Scientist: What surface does this minibinder cover on GldH, the gliding motility lipoprotein from Bacteroidota?

The target sequence is MKRVLPFFALLLLFSCNKNEIFRETLKDFPENRWKTADAQTITIIIEEDIASADINLQFSHVLDPQYTVVPLVVELTSPDGKKEMLYPYLYLKDAENKSLSDCAGDVCDLIIPIKEHVKLAKGNYKLVVKNKFEGPYLPNVLALSVSVAKSK

The starting binder is SVEEKRKRLKELQKLLEKYVEEEGKNSEKAKKVYKEYEEILDTLTPKQKQKFGLYPLENLLEKYPD

Folding the sequences together gives this model.
């Protein structure tokens, strides 16, 4: 009787594709503008303690934006209320002015690390992101996504 | 190597935060650490900075009073 073994093997393959434990995408950018005054808020739901996790931010934008670097301010609030401030930068171009984003047609995605190899307690984390672009808004913005995955 | 620079930059950031909190951001210890941090960071490409999460610290320092 061999019918059970193939089913079990398929389940293992399915499980290997699930290192990501959380993802949320914010798309409410009227006229593709992210105002510098507007905070973007995501509640990260962690269903069980994780010994080592990676938190990444994905910035989706229109092809060939007229900026090469964007400072961000990130506030991460743990379930116990502890706050951590992070000051990452979106680098859109390398030193030779080549795109660092992954583009498909007119839609580009840039992924940056926020936290790597961190222990995450069960509970809700609040992530608040603002941009410090020089001006009233950051143009050419399509989406902002947060992902959490178990570290390899 | 880039990995050695990554480790040193992380160490320098911790030292900077400590010295700024203990002695202020205009102290000699804080200024010395900040200078070394910037010098090392400037040897990295934007791609390397982004891949390893290595960033300028001026916005971090804004939260501390003079």
């Amino acid at each position: 009787m061999k019918r059970v073994l193939p089913f079990f093997a398929l389940l293992l393959l399915f499980s290997c594709n699930k290192n990501e434990i959380f993802r949320e995408t914010l798309k409410d950018f009227p006229e593709n503008r992210w105002k510098t005054a507007d905070a973007q808020t995501i509640t990260i739901i962690i269903e069980e303690d994780i010994a080592s996790a990676d938190i990444n931010l994905q910035f989706s934008h229109v092809l060939d934006p007229q900026y090469t670097v964007v400072p961000l301010v990130v506030e991460l609030t743990s379930p116990d209320g502890k706050k951590e401030m992070l000051y990452p930068y979106l680098y859109l171009k390398d030193a030779e002015n080549k795109s660092l984003s992954d583009c498909a047609g007119d839609v580009c995605d840039l992924i940056i690390p926020i936290k790597e190899h961190v222990k995450l307690a069960k509970g809700n984390y609040k992530l608040v992101v603002k941009n410090k672009f020089e001006g009233p808004y950051l143009p050419n913005v399509l989406a902002l996504s947060v992902s959490v995955a178990k570290s390899k | 190597s880039v990995e050695e620079k990554r480790k040193r930059l992380k160490e320098l950031q911790k030292l900077l935060e400590k010295y700024v909190e203990e002695e202020g951001k205009n102290s000699e210890k804080a200024k010395k650490v900040y200078k070394e941090y910037e010098e090392i960071l400037d040897t990295l490409t934007p791609k390397q900075k982004q891949k390893f999460g290595l960033y300028p610290l001026e916005n971090l320092l804004e939260k501390y009073p003079d």

Colleague: It covers exposed strands and nearby loops, including the target's Tyr87, Tyr89 and Tyr91, with nonpolar Leu110 and Ile112 on one side and charged Lys132 on another. The binder meets them mainly with helix 3, helix 4 and the loop between. All structures and effects on binding here are model predictions, with no assay behind them. Each mutant is compared with the reference, the best design so far.

Scientist: What happens with proline in place of the binder's Asn59, in helix 4?

Colleague: Predicted affinity decreases. Asn59 lies against the target's Tyr87 and Lys132 and hydrogen-bonds to Tyr89 and Lys132; proline keeps only the Tyr87 contact. The binder's Glu58 also loses its hydrogen bond to Tyr89, and Glu62 its salt bridge to Lys132. Proline lacks a backbone NH and may distort this helix.

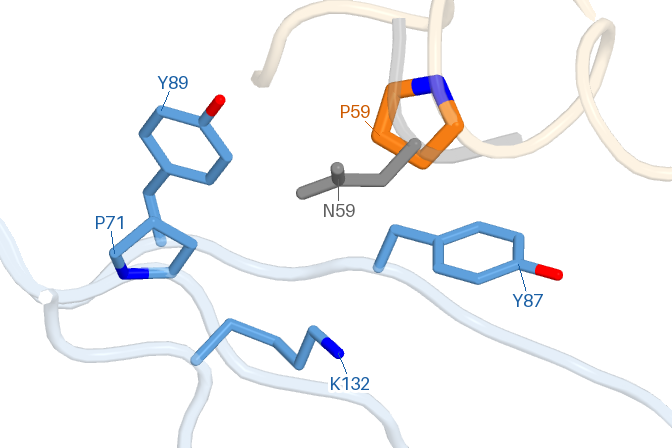
Proline in place of Asn59 near the target's Tyr87, Tyr89 and Lys132, with the old side chain gray, the new one orange and target residues blue. Each close-up shows one of several predicted models, with close polar atoms joined by dashes; the text follows the consensus of the predictions, so the two can differ.

Scientist: And isoleucine in place of Asn59?

Colleague: That is far inferior by the score. The model finds no reliable placement for the binder, so there are no new contacts to read. A branched, nonpolar side chain may fit poorly where the small amide sits.

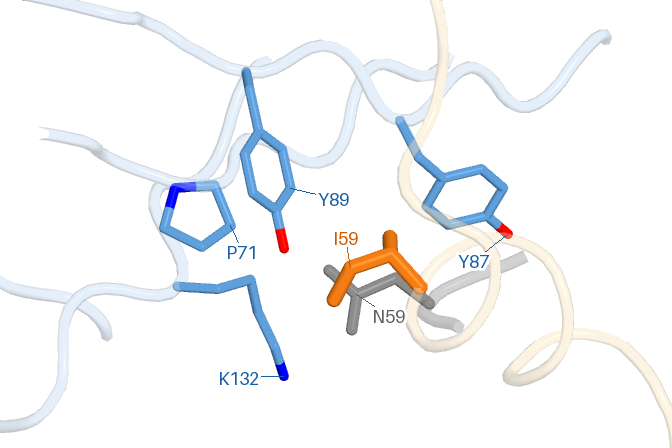
Isoleucine in place of Asn59, with the target's Tyr87, Tyr89 and Lys132.

Scientist: What about methionine in place of Leu60, one residue along?

Colleague: Predicted affinity increases, and this mutant becomes the reference. Both side chains rest on the target's Tyr87, but flexible methionine may settle better against the ring. The binder's Asn59 loses its hydrogen bonds, so those appear dispensable.

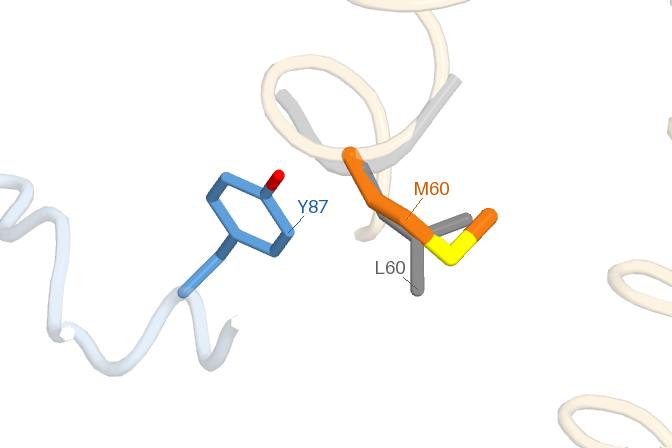
Methionine in place of Leu60 beside the target's Tyr87.

Scientist: How does phenylalanine in place of Leu41, in helix 2, fare?

Colleague: Predicted affinity is about unchanged, so leucine stays. It has no steady contact with the target, and phenylalanine only grazes the target's Tyr91. The binder's loop gains some contacts and loses others, with no net benefit.

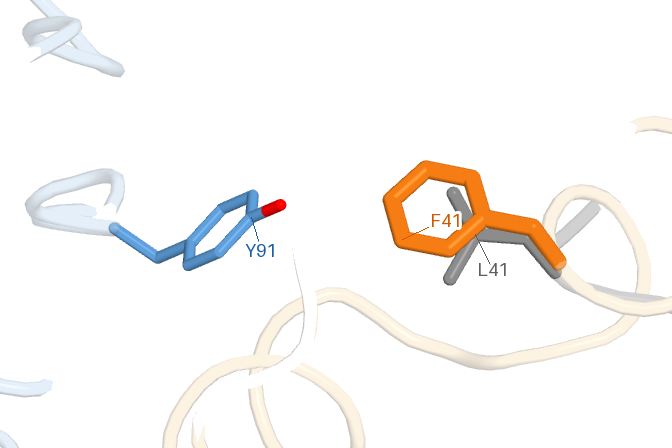
Phenylalanine in place of Leu41, with the target's Tyr91.

Scientist: And proline in place of Tyr55, in the loop before helix 4?

Colleague: Predicted affinity decreases sharply. Tyr55 spreads across the target's Pro88, Tyr89 and Tyr91, whereas the mutant has no dependable docked position. Proline removes that broad ring and restricts the backbone, and either could matter.

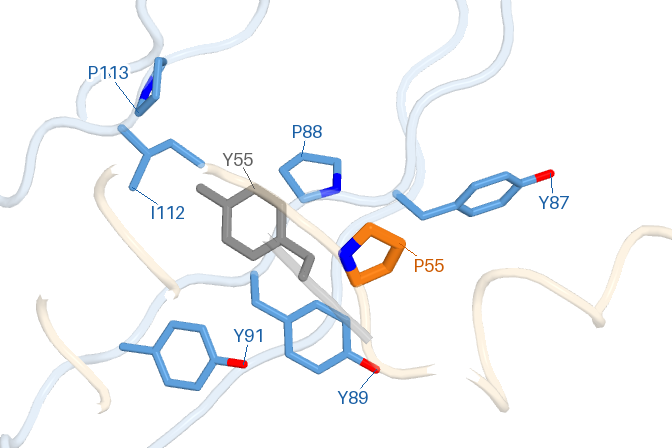
Proline in place of Tyr55, with the target's Pro88, Tyr89 and Tyr91.

Scientist: What does isoleucine in place of Lys51, in helix 3, do?

Colleague: It is much inferior by the score, and the model cannot place the binder with confidence. Lys51 only brushes the target's Pro113, so contacts don't explain this. Isoleucine may suit the end of this helix poorly.

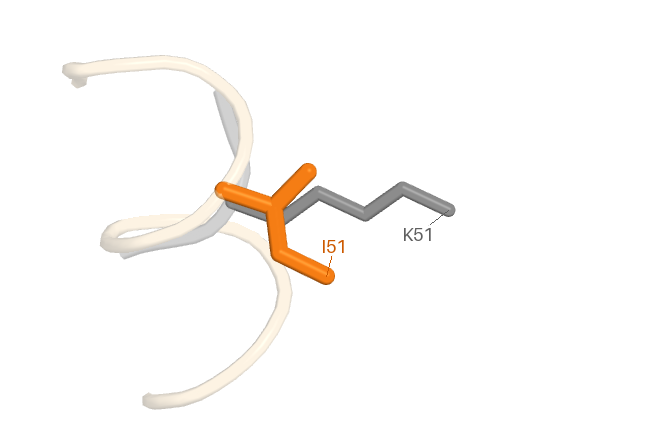
Isoleucine in place of Lys51.

Scientist: And serine in place of Thr45, just before that helix?

Colleague: The two are about level by the score, and threonine stays. Its faint contact with the target's Asp94 disappears with serine. Both have a hydroxyl that can cap the start of a helix, which may explain the tolerance.

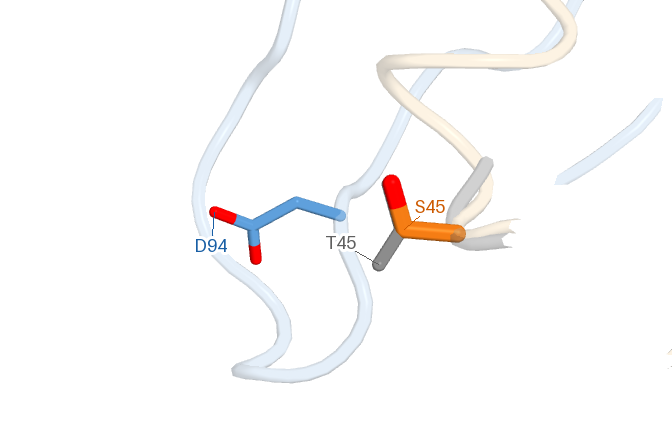
Serine in place of Thr45, with the target's Asp94.

Scientist: What about phenylalanine in place of Tyr55?

Colleague: There is a large decrease in predicted affinity. The ring still lies on the target's Pro88, Tyr89 and Tyr91, and the binder's Asn59 even regains its hydrogen bond to Tyr89. Since only the hydroxyl is removed, it seems to matter, although the contacts don't show why.

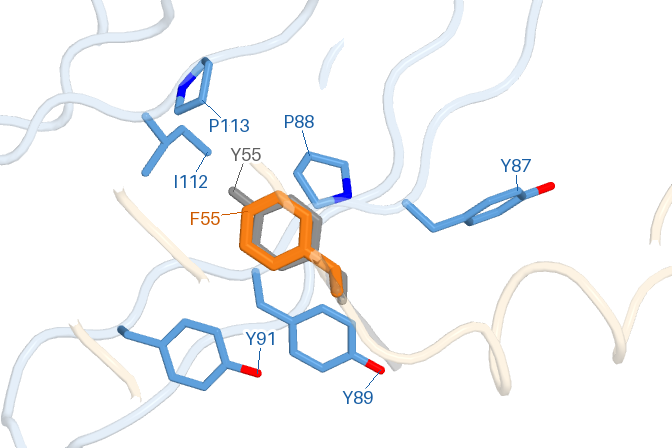
Phenylalanine in place of Tyr55, with the target's Pro88, Tyr89 and Tyr91.

Scientist: And isoleucine in place of its neighbour Pro56?

Colleague: By the score, that mutant is far inferior. Pro56 sits against the target's Tyr89, while isoleucine leaves the binder's position uncertain. Proline pairs well with aromatic rings, and its rigidity probably helps shape the loop.

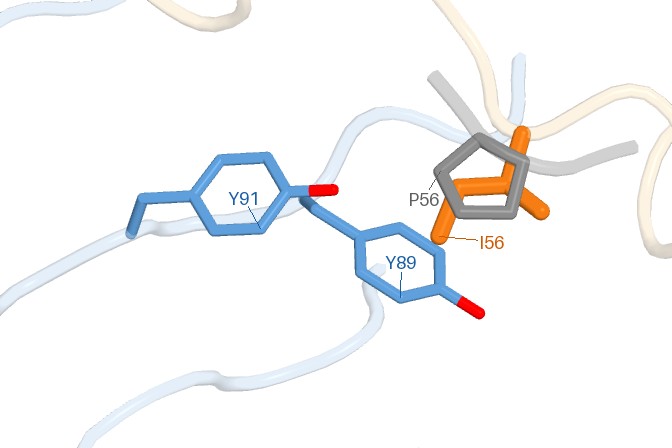
Isoleucine in place of Pro56, with the target's Tyr89 and Tyr91.

Scientist: How about methionine in place of Asn59?

Colleague: Predicted affinity decreases greatly. In the reference, Asn59 nestles against the target's Tyr87 and Lys132; with methionine, no convincing complex emerges. Proline, isoleucine and methionine are all nonpolar, which suggests that this spot prefers a compact polar group.

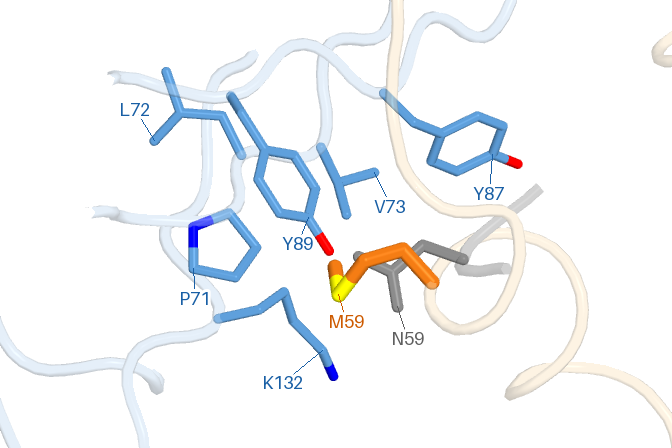
Methionine in place of Asn59, with the target's Tyr87, Tyr89 and Lys132.

Scientist: What happens with valine in place of Gln50, in helix 3?

Colleague: It comes out far inferior by the score. Gln50 hydrogen-bonds to the backbone of the target's Tyr91 and touches that residue, Leu110 and Ile112. Valine only touches Tyr91. Its side chain cannot hydrogen-bond and seems not to reach the nonpolar pair.

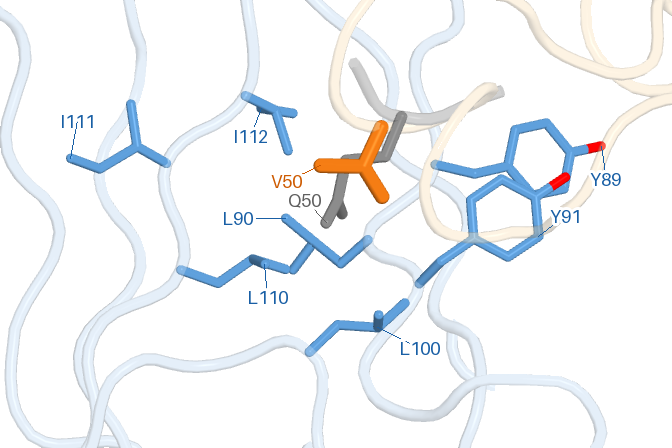
Valine in place of Gln50, with the target's Tyr91, Leu110 and Ile112.

Scientist: And phenylalanine in place of Gln50?

Colleague: Predicted affinity decreases steeply, and the model settles on no trustworthy arrangement. The ring cannot replace the amide's hydrogen bond to the target backbone, and it may be too bulky for the space.

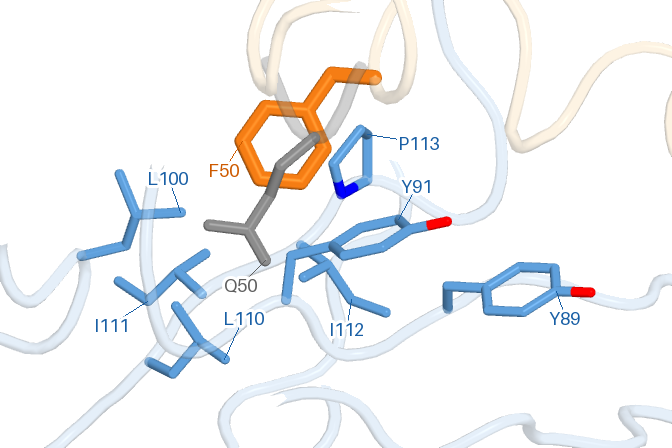
Phenylalanine in place of Gln50, with the target's Tyr91, Leu110 and Ile112.

Scientist: What about arginine in place of Lys49, in the same helix?

Colleague: This mutant is superior by the score and takes over as the reference, retaining Met60. Lysine simply leans on the target's Tyr91; arginine does so and hydrogen-bonds to it as well. Its flat guanidinium group suits a tyrosine, which plausibly explains the gain.

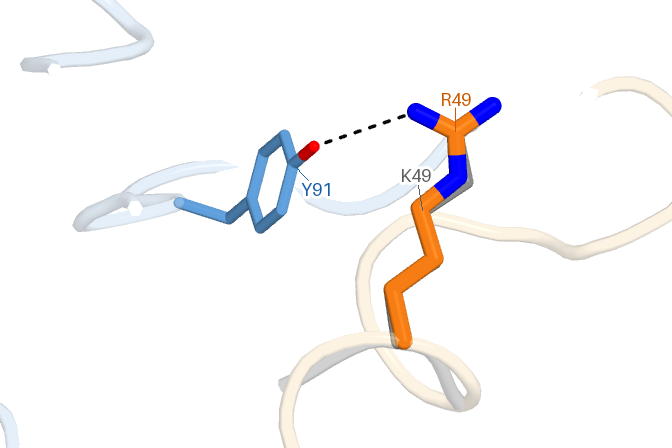
Arginine in place of Lys49 beside the target's Tyr91.

Scientist: And asparagine in place of Gln50?

Colleague: Predicted affinity increases, making this the reference. In the Arg49 design, Gln50 touches the target's Leu110 and Ile112 but no longer engages Tyr91. Asparagine keeps that pair and restores both the contact with Tyr91 and the hydrogen bond to its backbone. The shorter amide seems to fit better. Meanwhile, the binder's Tyr55 trades its Tyr91 contact for Tyr87.

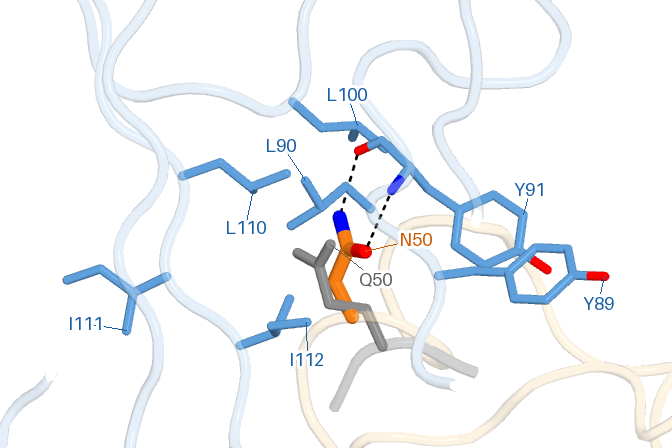
Asparagine in place of Gln50, with the target's Tyr91, Leu110 and Ile112.

Scientist: How does methionine in place of Leu54, in the loop, fare?

Colleague: Predicted affinity hardly moves, so leucine remains. It only skims the target's Tyr91, and methionine makes no lasting contact. This side chain probably contributes little directly to the interface.

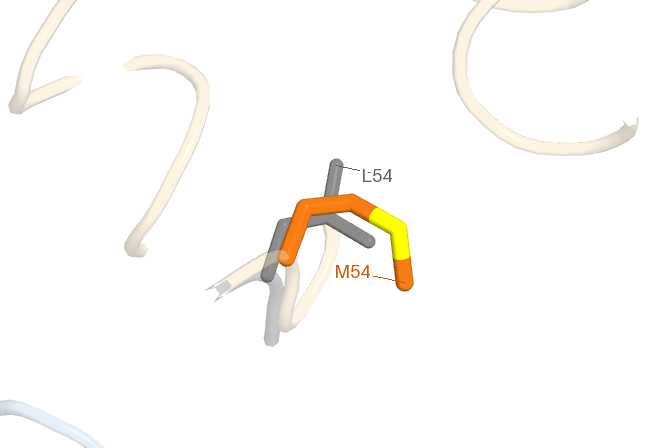
Methionine in place of Leu54.

Scientist: And glycine in place of Asn50?

Colleague: The decrease in predicted affinity is large, and the binder's placement becomes unreliable. Glycine removes the side chain that bonds to the target's Tyr91 backbone and meets Leu110 and Ile112, and it may loosen the helix. As with valine and phenylalanine, the missing amide is a likely cause.

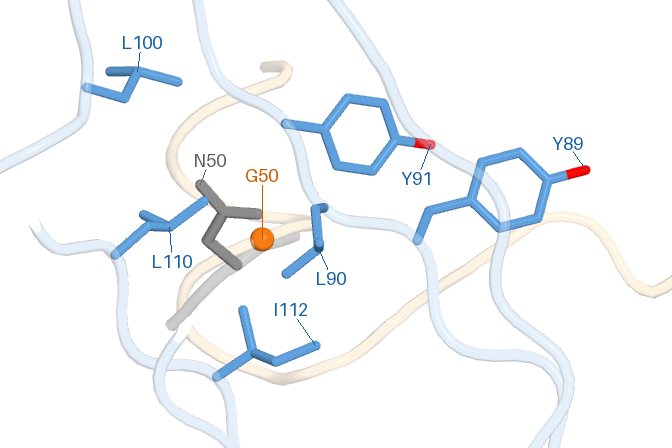
Glycine in place of Asn50, laid onto the earlier design's pose, with the target's Tyr91, Leu110 and Ile112.

Scientist: What about glutamate in place of Met60?

Colleague: It is roughly equal by the score, and methionine is kept. Glutamate rests on the target's Tyr87 too, despite its charge. Both start with a slender, flexible stretch, unlike the bulkier fork of leucine, so shape may count for more than hydrophobicity here.

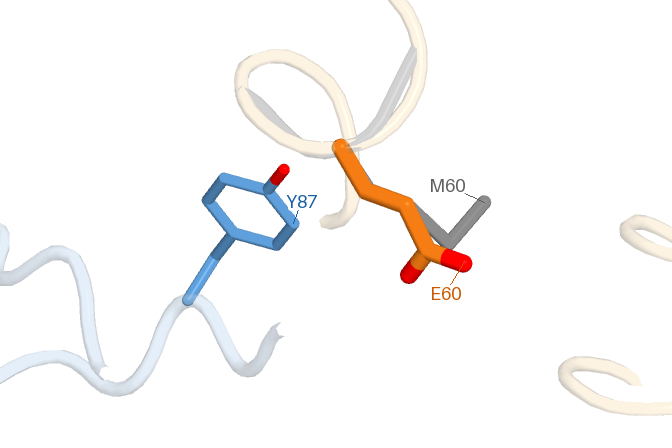
Glutamate in place of Met60 beside the target's Tyr87.

Scientist: And phenylalanine in place of Gly53, in the loop?

Colleague: Predicted affinity stays about the same, and glycine is retained. Glycine scarcely reaches the target's Pro113, whereas the ring lies against Leu86, Pro88, Ile112, Pro113 and Ile114. However, the binder's Asn50 loses contact with Leu110. That loss, or strain in the loop, may offset the added packing.

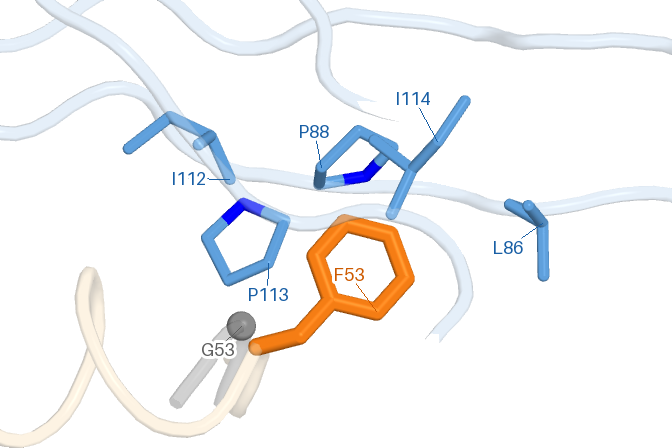
Phenylalanine in place of Gly53, with the target's Leu86, Pro88, Ile112, Pro113 and Ile114.

Scientist: Which design is best overall?

Colleague: The one carrying Arg49, Asn50 and Met60. It is far superior to the starting binder by the score, and its interface is predicted with confidence.

Its sequence is SVEEKRKRLKELQKLLEKYVEEEGKNSEKAKKVYKEYEEILDTLTPKQRNKFGLYPLENMLEKYPD

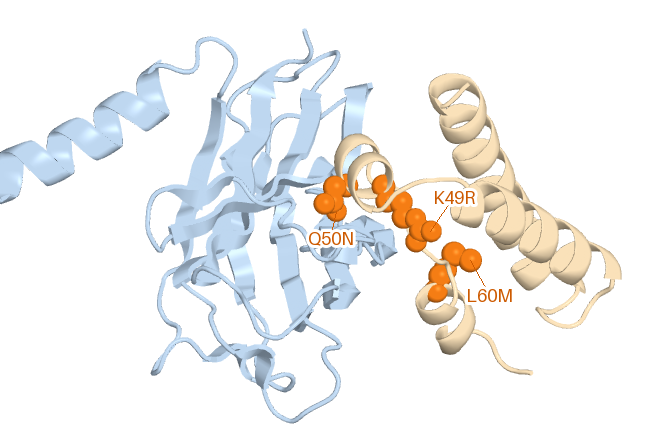
The final complex, with the target pale blue, the binder pale orange and the side chains that differ from the start as orange spheres.

Scientist: So what does this target want from a binder?

Colleague: The predictions favor close fits around the target's tyrosines. At Tyr91, they favor the binder's Arg49, which packs and hydrogen-bonds, and the short amide of Asn50, which reaches the backbone beside Leu110 and Ile112. Across the target's Tyr87, Pro88 and Tyr89, they favor a loop with Tyr55, hydroxyl included, and Pro56. Against Tyr87, they favor compact, polar Asn59 and a flexible side chain such as methionine or glutamate at binder position 60.

The binder's Pro46 and Lys47 cover one edge, near the target's Asp94 and Leu100, while its Glu58 and Glu62 pair with Tyr89 and Lys132, though no mutant tests those residues.

The predictions argue against losing the amide at binder positions 50 or 59, replacing Tyr55 or Pro56, and putting isoleucine at 51. Peripheral positions 41, 45 and 54 tolerate the mutations tried, and extra nonpolar contact at 53 brings no predicted gain.